Side-chain substitutions in a minibinder against a DUF397 protein

The target was a DUF397 domain-containing protein from Streptosporangiaceae, possibly a single domain of a longer chain.

Target sequence: MDLNDELKEASWRKATKSSSNGGNCLEVAPLSGGRVGIRDTEAPDQAPYVVRAAVWDAFIDGAKKGEFDF

Starting minibinder, 90 residues: SRRRRVRNMIRYLRRATARLARYPGADQGQVRRMRRVLNRLQRRLDTSRDPDDVQLIELIGRRFAFLIAAAMNPDDAARVLATVRRILAQ

A model of the two together, with the target as the first chain:
Amino acid sequence: MDLNDELKEASWRKATKSSSNGGNCLEVAPLSGGRVGIRDTEAPDQAPYVVRAAVWDAFIDGAKKGEFDF
Amino acid sequence: SRRRRVRNMIRYLRRATARLARYPGADQGQVRRMRRVLNRLQRRLDTSRDPDDVQLIELIGRRFAFLIAAAMNPDDAARVLATVRRILAQ
């Protein structure tokens, strides 16, 4: 299954409260190979981001610690 | 490359934050916190060789552009969002 097909069939869930990520319109989905898809549902023309889950988790941990607060 | 486009986006967002700082009555504490976030993004972009970090910095930067624009007048807000879109499409 190629990545585009996997993204179509992924279990997208609403991911965020807005303070550290700037909006309440992000969705995330687990993908094969230990990856995470992230997309902005208010910008459907933008390709989803695909990153390894450990990298996503590290960014989320930094956000919880206030690294991206303003 | 994505890294170059993301670097250009961060550079532009610094200029947008500087313009916001010149608004009459601007909240200088908010501006200072915006700059701090942009500095953290720039540092991570410069020190990480991981392409996945670049993708996440892009994601954060796009959302950050929305937050900066929300503090601006409508013409400046539209210009910021259009410019970020243009930079990332190159």

The site on the target combined strand residues (L26, I38 and Y49 to R52), a hydrophobic helix face (V55, W56, A58 and F59) and loops, including the tail from E67 to F70. The binder laid helix 3 across this surface, with helix 2 alongside the tail. All structures and binding effects described here were predicted by computation, and none was measured.

Each design was made from the best one so far, called the parent, and compared with it. Substitutions always refer to the binder.

1. R44->Y with E58->D was computed to be unfavorable. In the parent, R44 on helix 2 only grazed target F59, while E58 on helix 3 lay against target Y49 and hydrogen-bonded to it. The shorter aspartate may not have reached the tyrosine, but the design could not be placed reliably and neither substitution was tested alone.

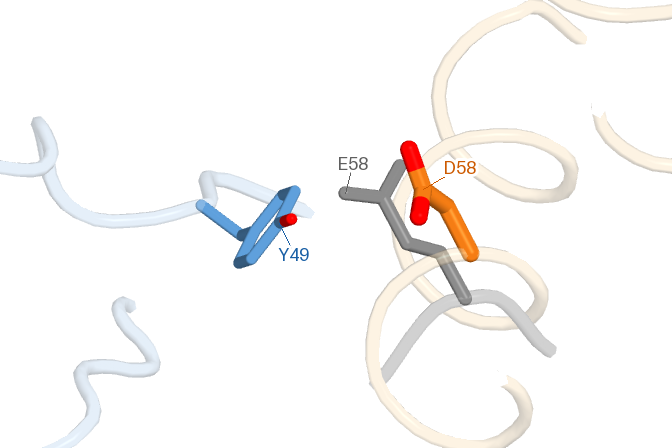
E58->D beside target Y49, with the old side chain in gray, the new one in orange and the target's residues in blue. Only one of the repeated predictions is pictured each time, with dashes for its possible hydrogen bonds; the discussion ignores those that don't recur across predictions.

2. D53->W with F64->M, both on helix 3, was predicted to bind much more tightly. D53 had touched only target F59, whereas the tryptophan spread over target V55, A58, F59 and F68. M64 kept the contact with target F70, which binder R63 now joined, while binder L56 lost target W56. Covering a nonpolar patch with a large ring in place of a charge plausibly helped, although the two effects could not be separated. This design became the parent.

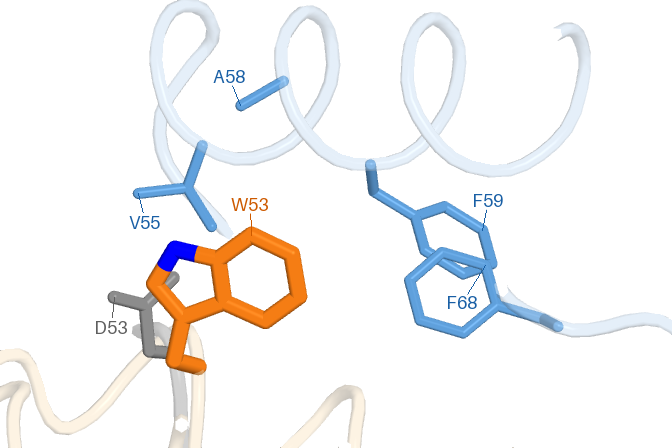
D53->W with target V55, A58, F59 and F68.

3. L56->M with R63->Y was strongly disfavored by the calculation. On helix 3, M56 kept the leucine's contacts with target V51 and F59 and added W56, while Y63 met target F70 as the arginine had. Binder R62 gained a salt bridge to target D40, and binder W53 lost target F68. These mixed changes did not explain so large a penalty.

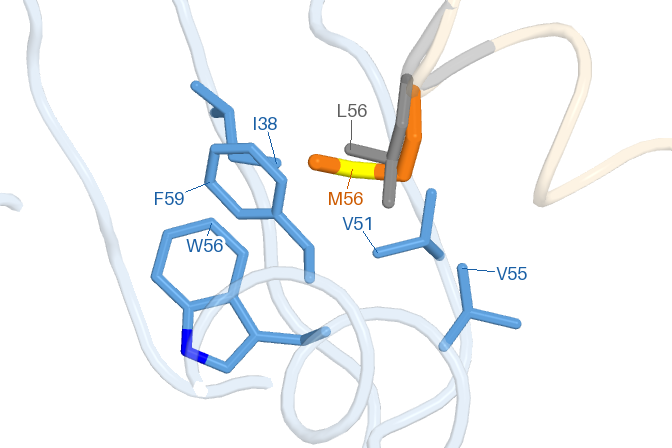
L56->M among target I38, V51, V55, W56 and F59.

4. D52->E with R63->Q was expected to give a far weaker binder, and no dependable pose emerged. Early in helix 3, D52 had rested on target V51 and V55 and held target R52 through both a salt bridge and a backbone hydrogen bond. A longer acid may have upset that geometry, or removing the charge at binder position 63 may have been costly.

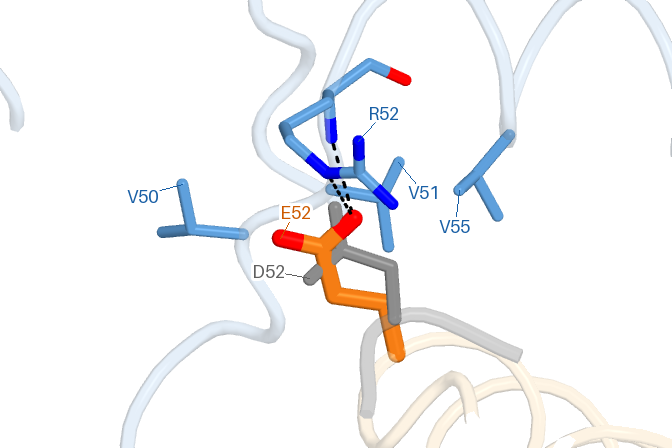
D52->E near target V50, V51, R52 and V55.

5. L59->A was predicted to destabilize the complex greatly. From the middle of helix 3, the leucine had bridged target L26 and Y49, but alanine reached only Y49. Binder W53 and R63 also lost target F68 and F70, respectively. A methyl group was probably too small to cover these strand residues.

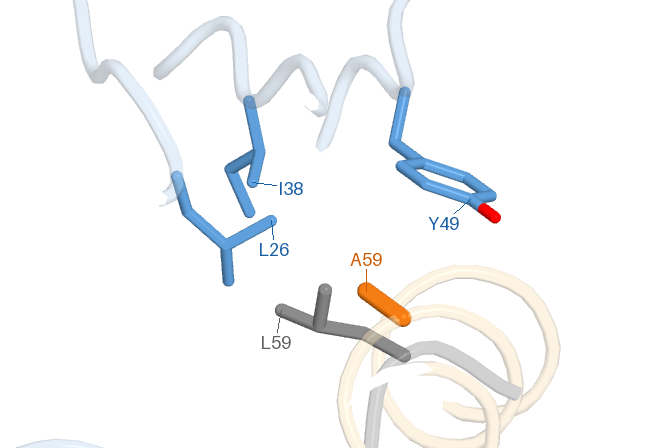
L59->A facing target L26, I38 and Y49.

6. D52->M with R62->H was computed to be highly unfavorable. Methionine could not reproduce the aspartate's salt bridge to target R52. Farther along helix 3, R62 had touched target Q46 and hydrogen-bonded to target Y49, which the shorter histidine might not reach. Either loss could have mattered, and the new binding mode was uncertain.

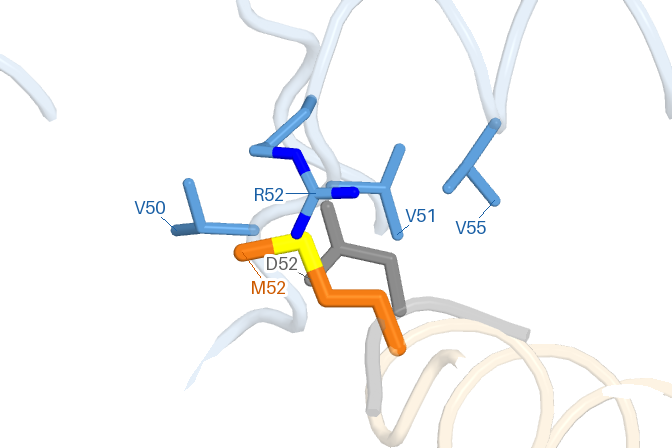
D52->M with target V50, V51, R52 and V55.

7. L56->R with R63->H was predicted to bind far more weakly. L56 had sat against target V51 and F59, and R63 against target F70. No trustworthy pose was obtained. Burying a charge at position 56 was a likely cost, though the histidine may also have contributed.

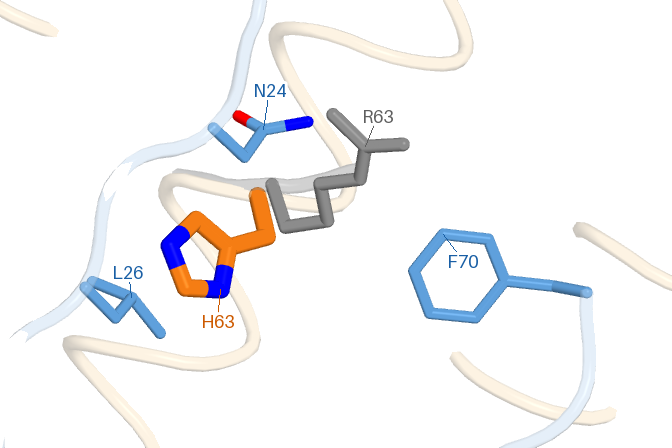
R63->H laid onto the parent's pose, with target N24, L26 and F70.

8. I60->L was disfavored by the calculation. Both isomers reached from helix 3 to target F59 and F68, although binder W53 lost its contact with F68. The contacts gave no clear cause, but the position may prefer a side chain that branches next to the backbone, as isoleucine does.

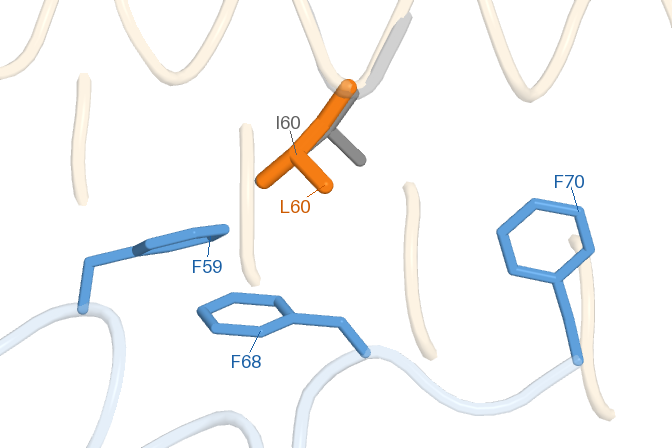
I60->L beside target F59, F68 and F70.

9. M64->Y was expected to make a much weaker binder. Tyrosine retained target F70 and added both packing and a backbone hydrogen bond with target F68. However, binder W53 lost target F68 and binder R63 lost target F70. The rigid, polar-tipped ring may have made its new contacts at its neighbors' expense.

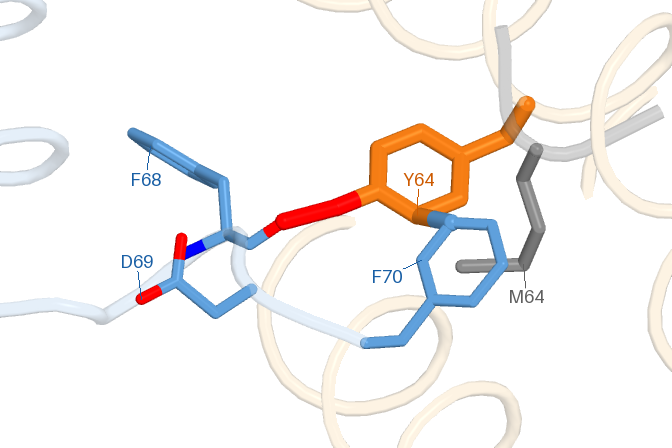
M64->Y with target F68, D69 and F70.

10. Q30->D was predicted to destabilize the complex severely, leaving no reliable placement. The glutamine on helix 2 had only brushed target F70, so its contacts did not account for the result. One possibility was repulsion between the new carboxylate and the target's acidic tail.

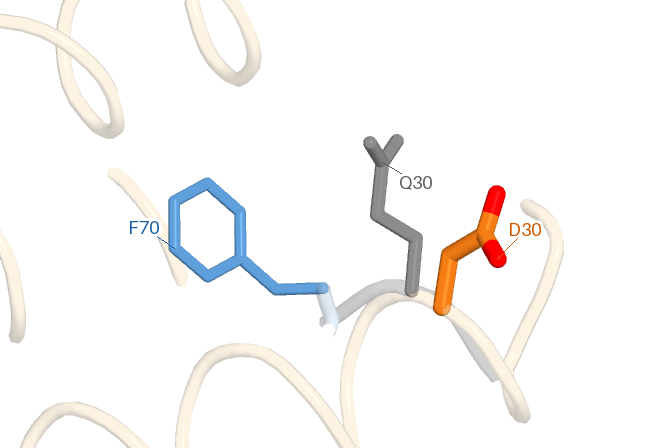
Q30->D near target F70.

11. R63->A was computed to be very unfavorable, and the bound arrangement was uncertain. The arginine had leaned on target F70. Alanine removed both reach and positive charge, either of which could matter against this acidic target. The result suggested that losing R63 could also have hurt the earlier paired designs.

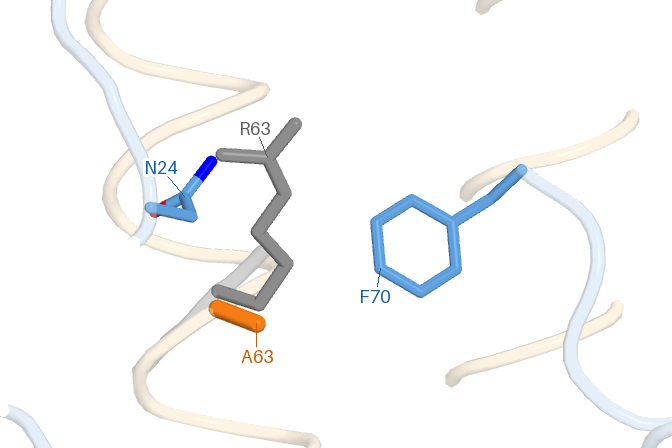
R63->A overlaid on the parent's pose, with target N24 and F70.

12. L56->D was heavily disfavored by the calculation, which found no convincing pose. The leucine had nestled against target V51 and F59, where strand meets helix. An aspartate there would probably have to shed its water without gaining a polar partner.

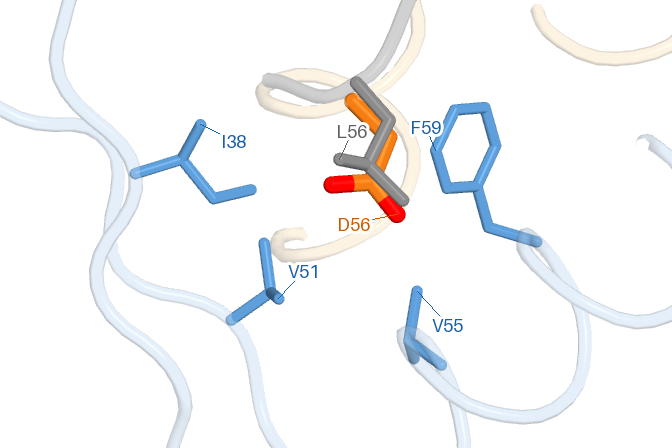
L56->D placed on the parent's pose, with target I38, V51, V55 and F59.

13. L59->F was predicted to bind more weakly. The ring kept the leucine's contacts with target L26 and Y49 and extended to target I38, but binder M34 on helix 2 lost target F70. Extra bulk over the strands may have shifted the binder enough to loosen packing elsewhere.

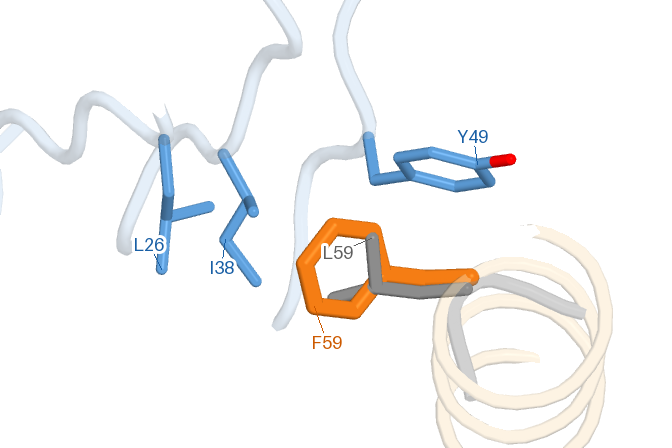
Binder L59->F against target L26, I38 and Y49.

14. L41->M with L59->S was expected to yield a far weaker binder and could not be positioned with confidence. L41 on helix 2 had contacted target F68, and L59 had covered target L26 and Y49. A small, polar serine probably shared alanine's shortcoming, though the methionine's part remained unknown.

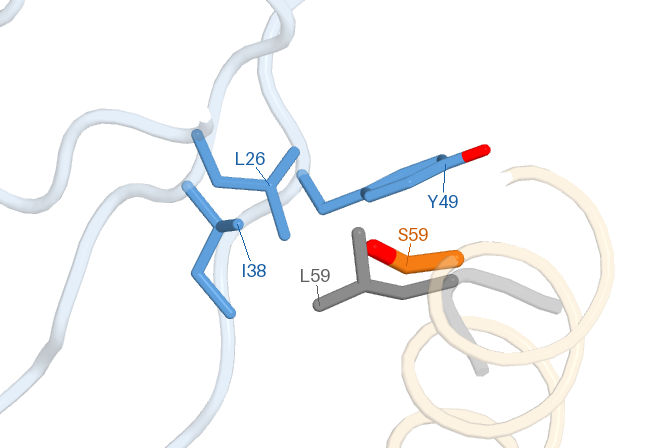
L59->S with target L26, I38 and Y49.

15. Q55->G was predicted to destabilize the complex sharply. The glutamine had lain against target Y49 and V51 and hydrogen-bonded to the backbone of target V50, whereas glycine scarcely reached Y49. Besides giving up this hold on the strand, glycine may have made helix 3 less stable.

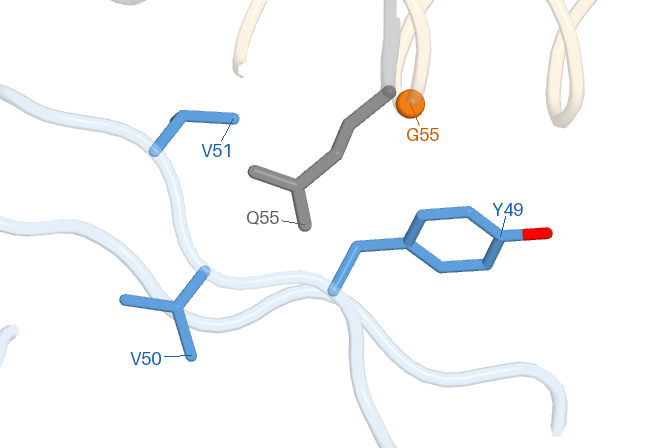
Q55->G alongside target Y49, V50 and V51.

16. R63->W was computed to be unfavorable. The tryptophan settled on target L26 instead of F70, and binder W53 lost target F68. The penalty was milder than with alanine, suggesting that bulk could partly stand in for a long, flexible, positive side chain.

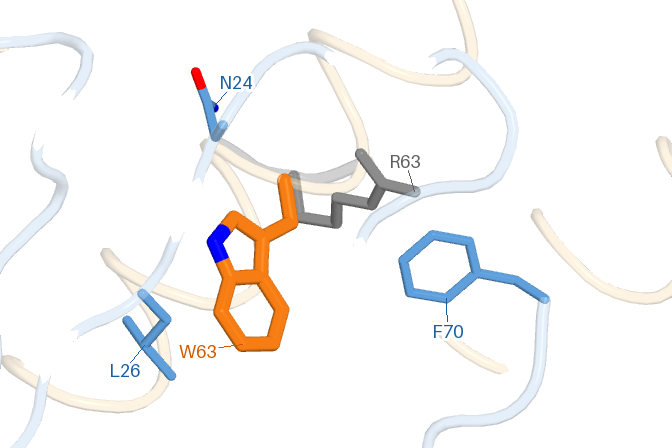
R63->W with target N24, L26 and F70.

17. M64->V was disfavored by the calculation. Valine still touched target F70, but binder M34 lost that residue, and binder L41 and W53 both lost target F68. The short, branched side chain seemed to seat the target's tail less well than the pliable methionine.

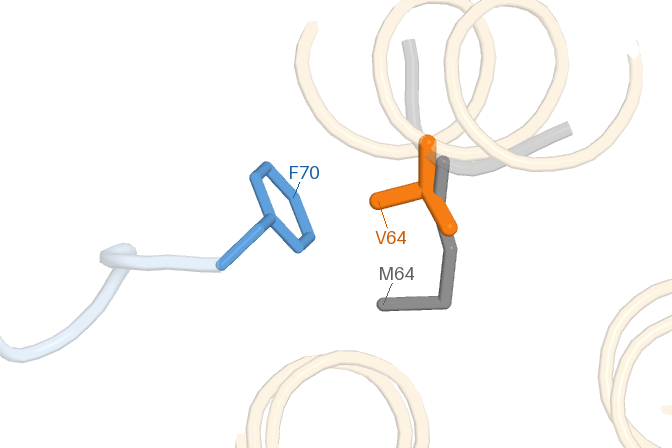
M64->V next to target F70.

18. I60->V was predicted to stabilize the complex. Valine kept target F59 and F68, while binder L56 regained target W56 and binder L59 reached target F59. Binder W53 lost target F68, so that contact was apparently dispensable. Trimming a carbon while keeping the branch next to the backbone may have let the helix settle closer. This design became the parent.

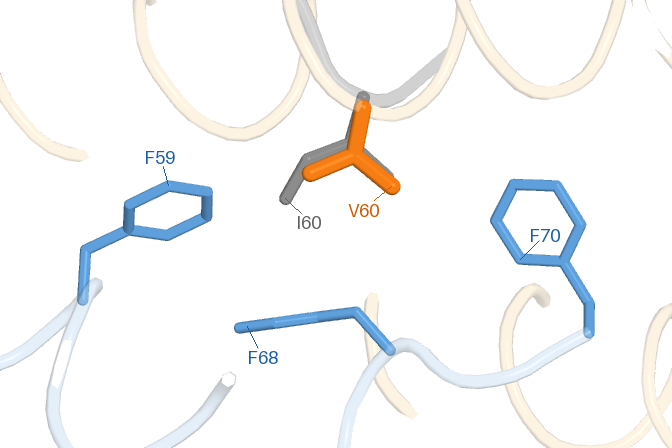
I60->V beside target F59, F68 and F70.

19. L67->K was expected to give a stronger binder and was kept. Late in helix 3, lysine lay against target F70 as leucine had, while binder L59 lost target F59. The contacts did not explain the gain. Lysine's hydrocarbon stem may have preserved the packing while its charge complemented the acidic target, although no salt bridge appeared.

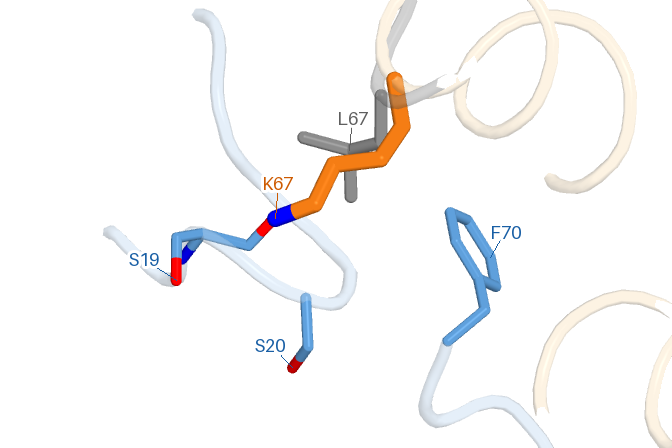
L67->K with target S19, S20 and F70.

The best design carried D53->W, I60->V, F64->M and L67->K. Its interface was modelled with confidence, and it was predicted to bind far more tightly than the start.

Final sequence: SRRRRVRNMIRYLRRATARLARYPGADQGQVRRMRRVLNRLQRRLDTSRDPDWVQLIELVGRRMAFKIAAAMNPDDAARVLATVRRILAQ

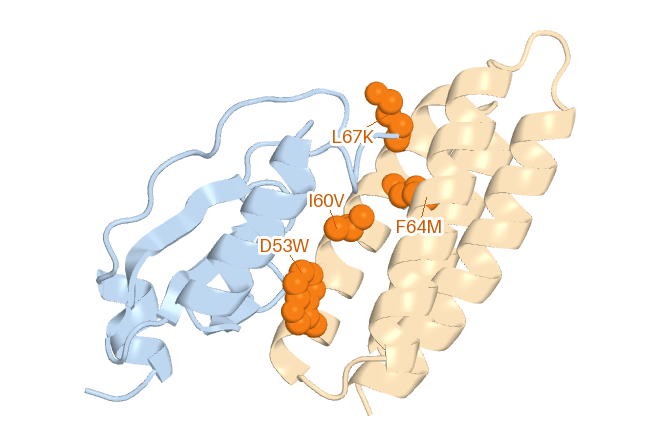
The whole final complex, with the target in pale blue, the binder in pale orange and the side chains that differ from the start as orange spheres.

Against this target, the predictions favored a closely fitted hydrophobic center on binder helix 3. That meant a broad ring at 53 over the target's helix (introduced only together with M64), leucines at 56 and 59, and a compact valine at 60. At the target's aromatic tail, they favored a flexible methionine at binder position 64, with binder R33, M34, V37, R40 and L41 contributing from helix 2. Long, positive side chains were preferred at binder positions 63 and 67, which in the final model rested on target L26 and F70, respectively.

The favored designs also kept their polar anchors: binder D50 and D52 paired with target R52, binder Q55 bonded to the backbone of target V50, and binder E58 and R62 bonded to target Y49. Of these, only Q55 was tested alone. The predictions argued against a charge at binder position 56, an acid at 30, truncation at 55, 59 or 63, aromatic rings at 59 or 63, leucine at 60, and tyrosine or valine at 64. Added contacts alone were a poor guide to predicted binding, which seemed to depend more on how well a side chain fitted among its neighbors.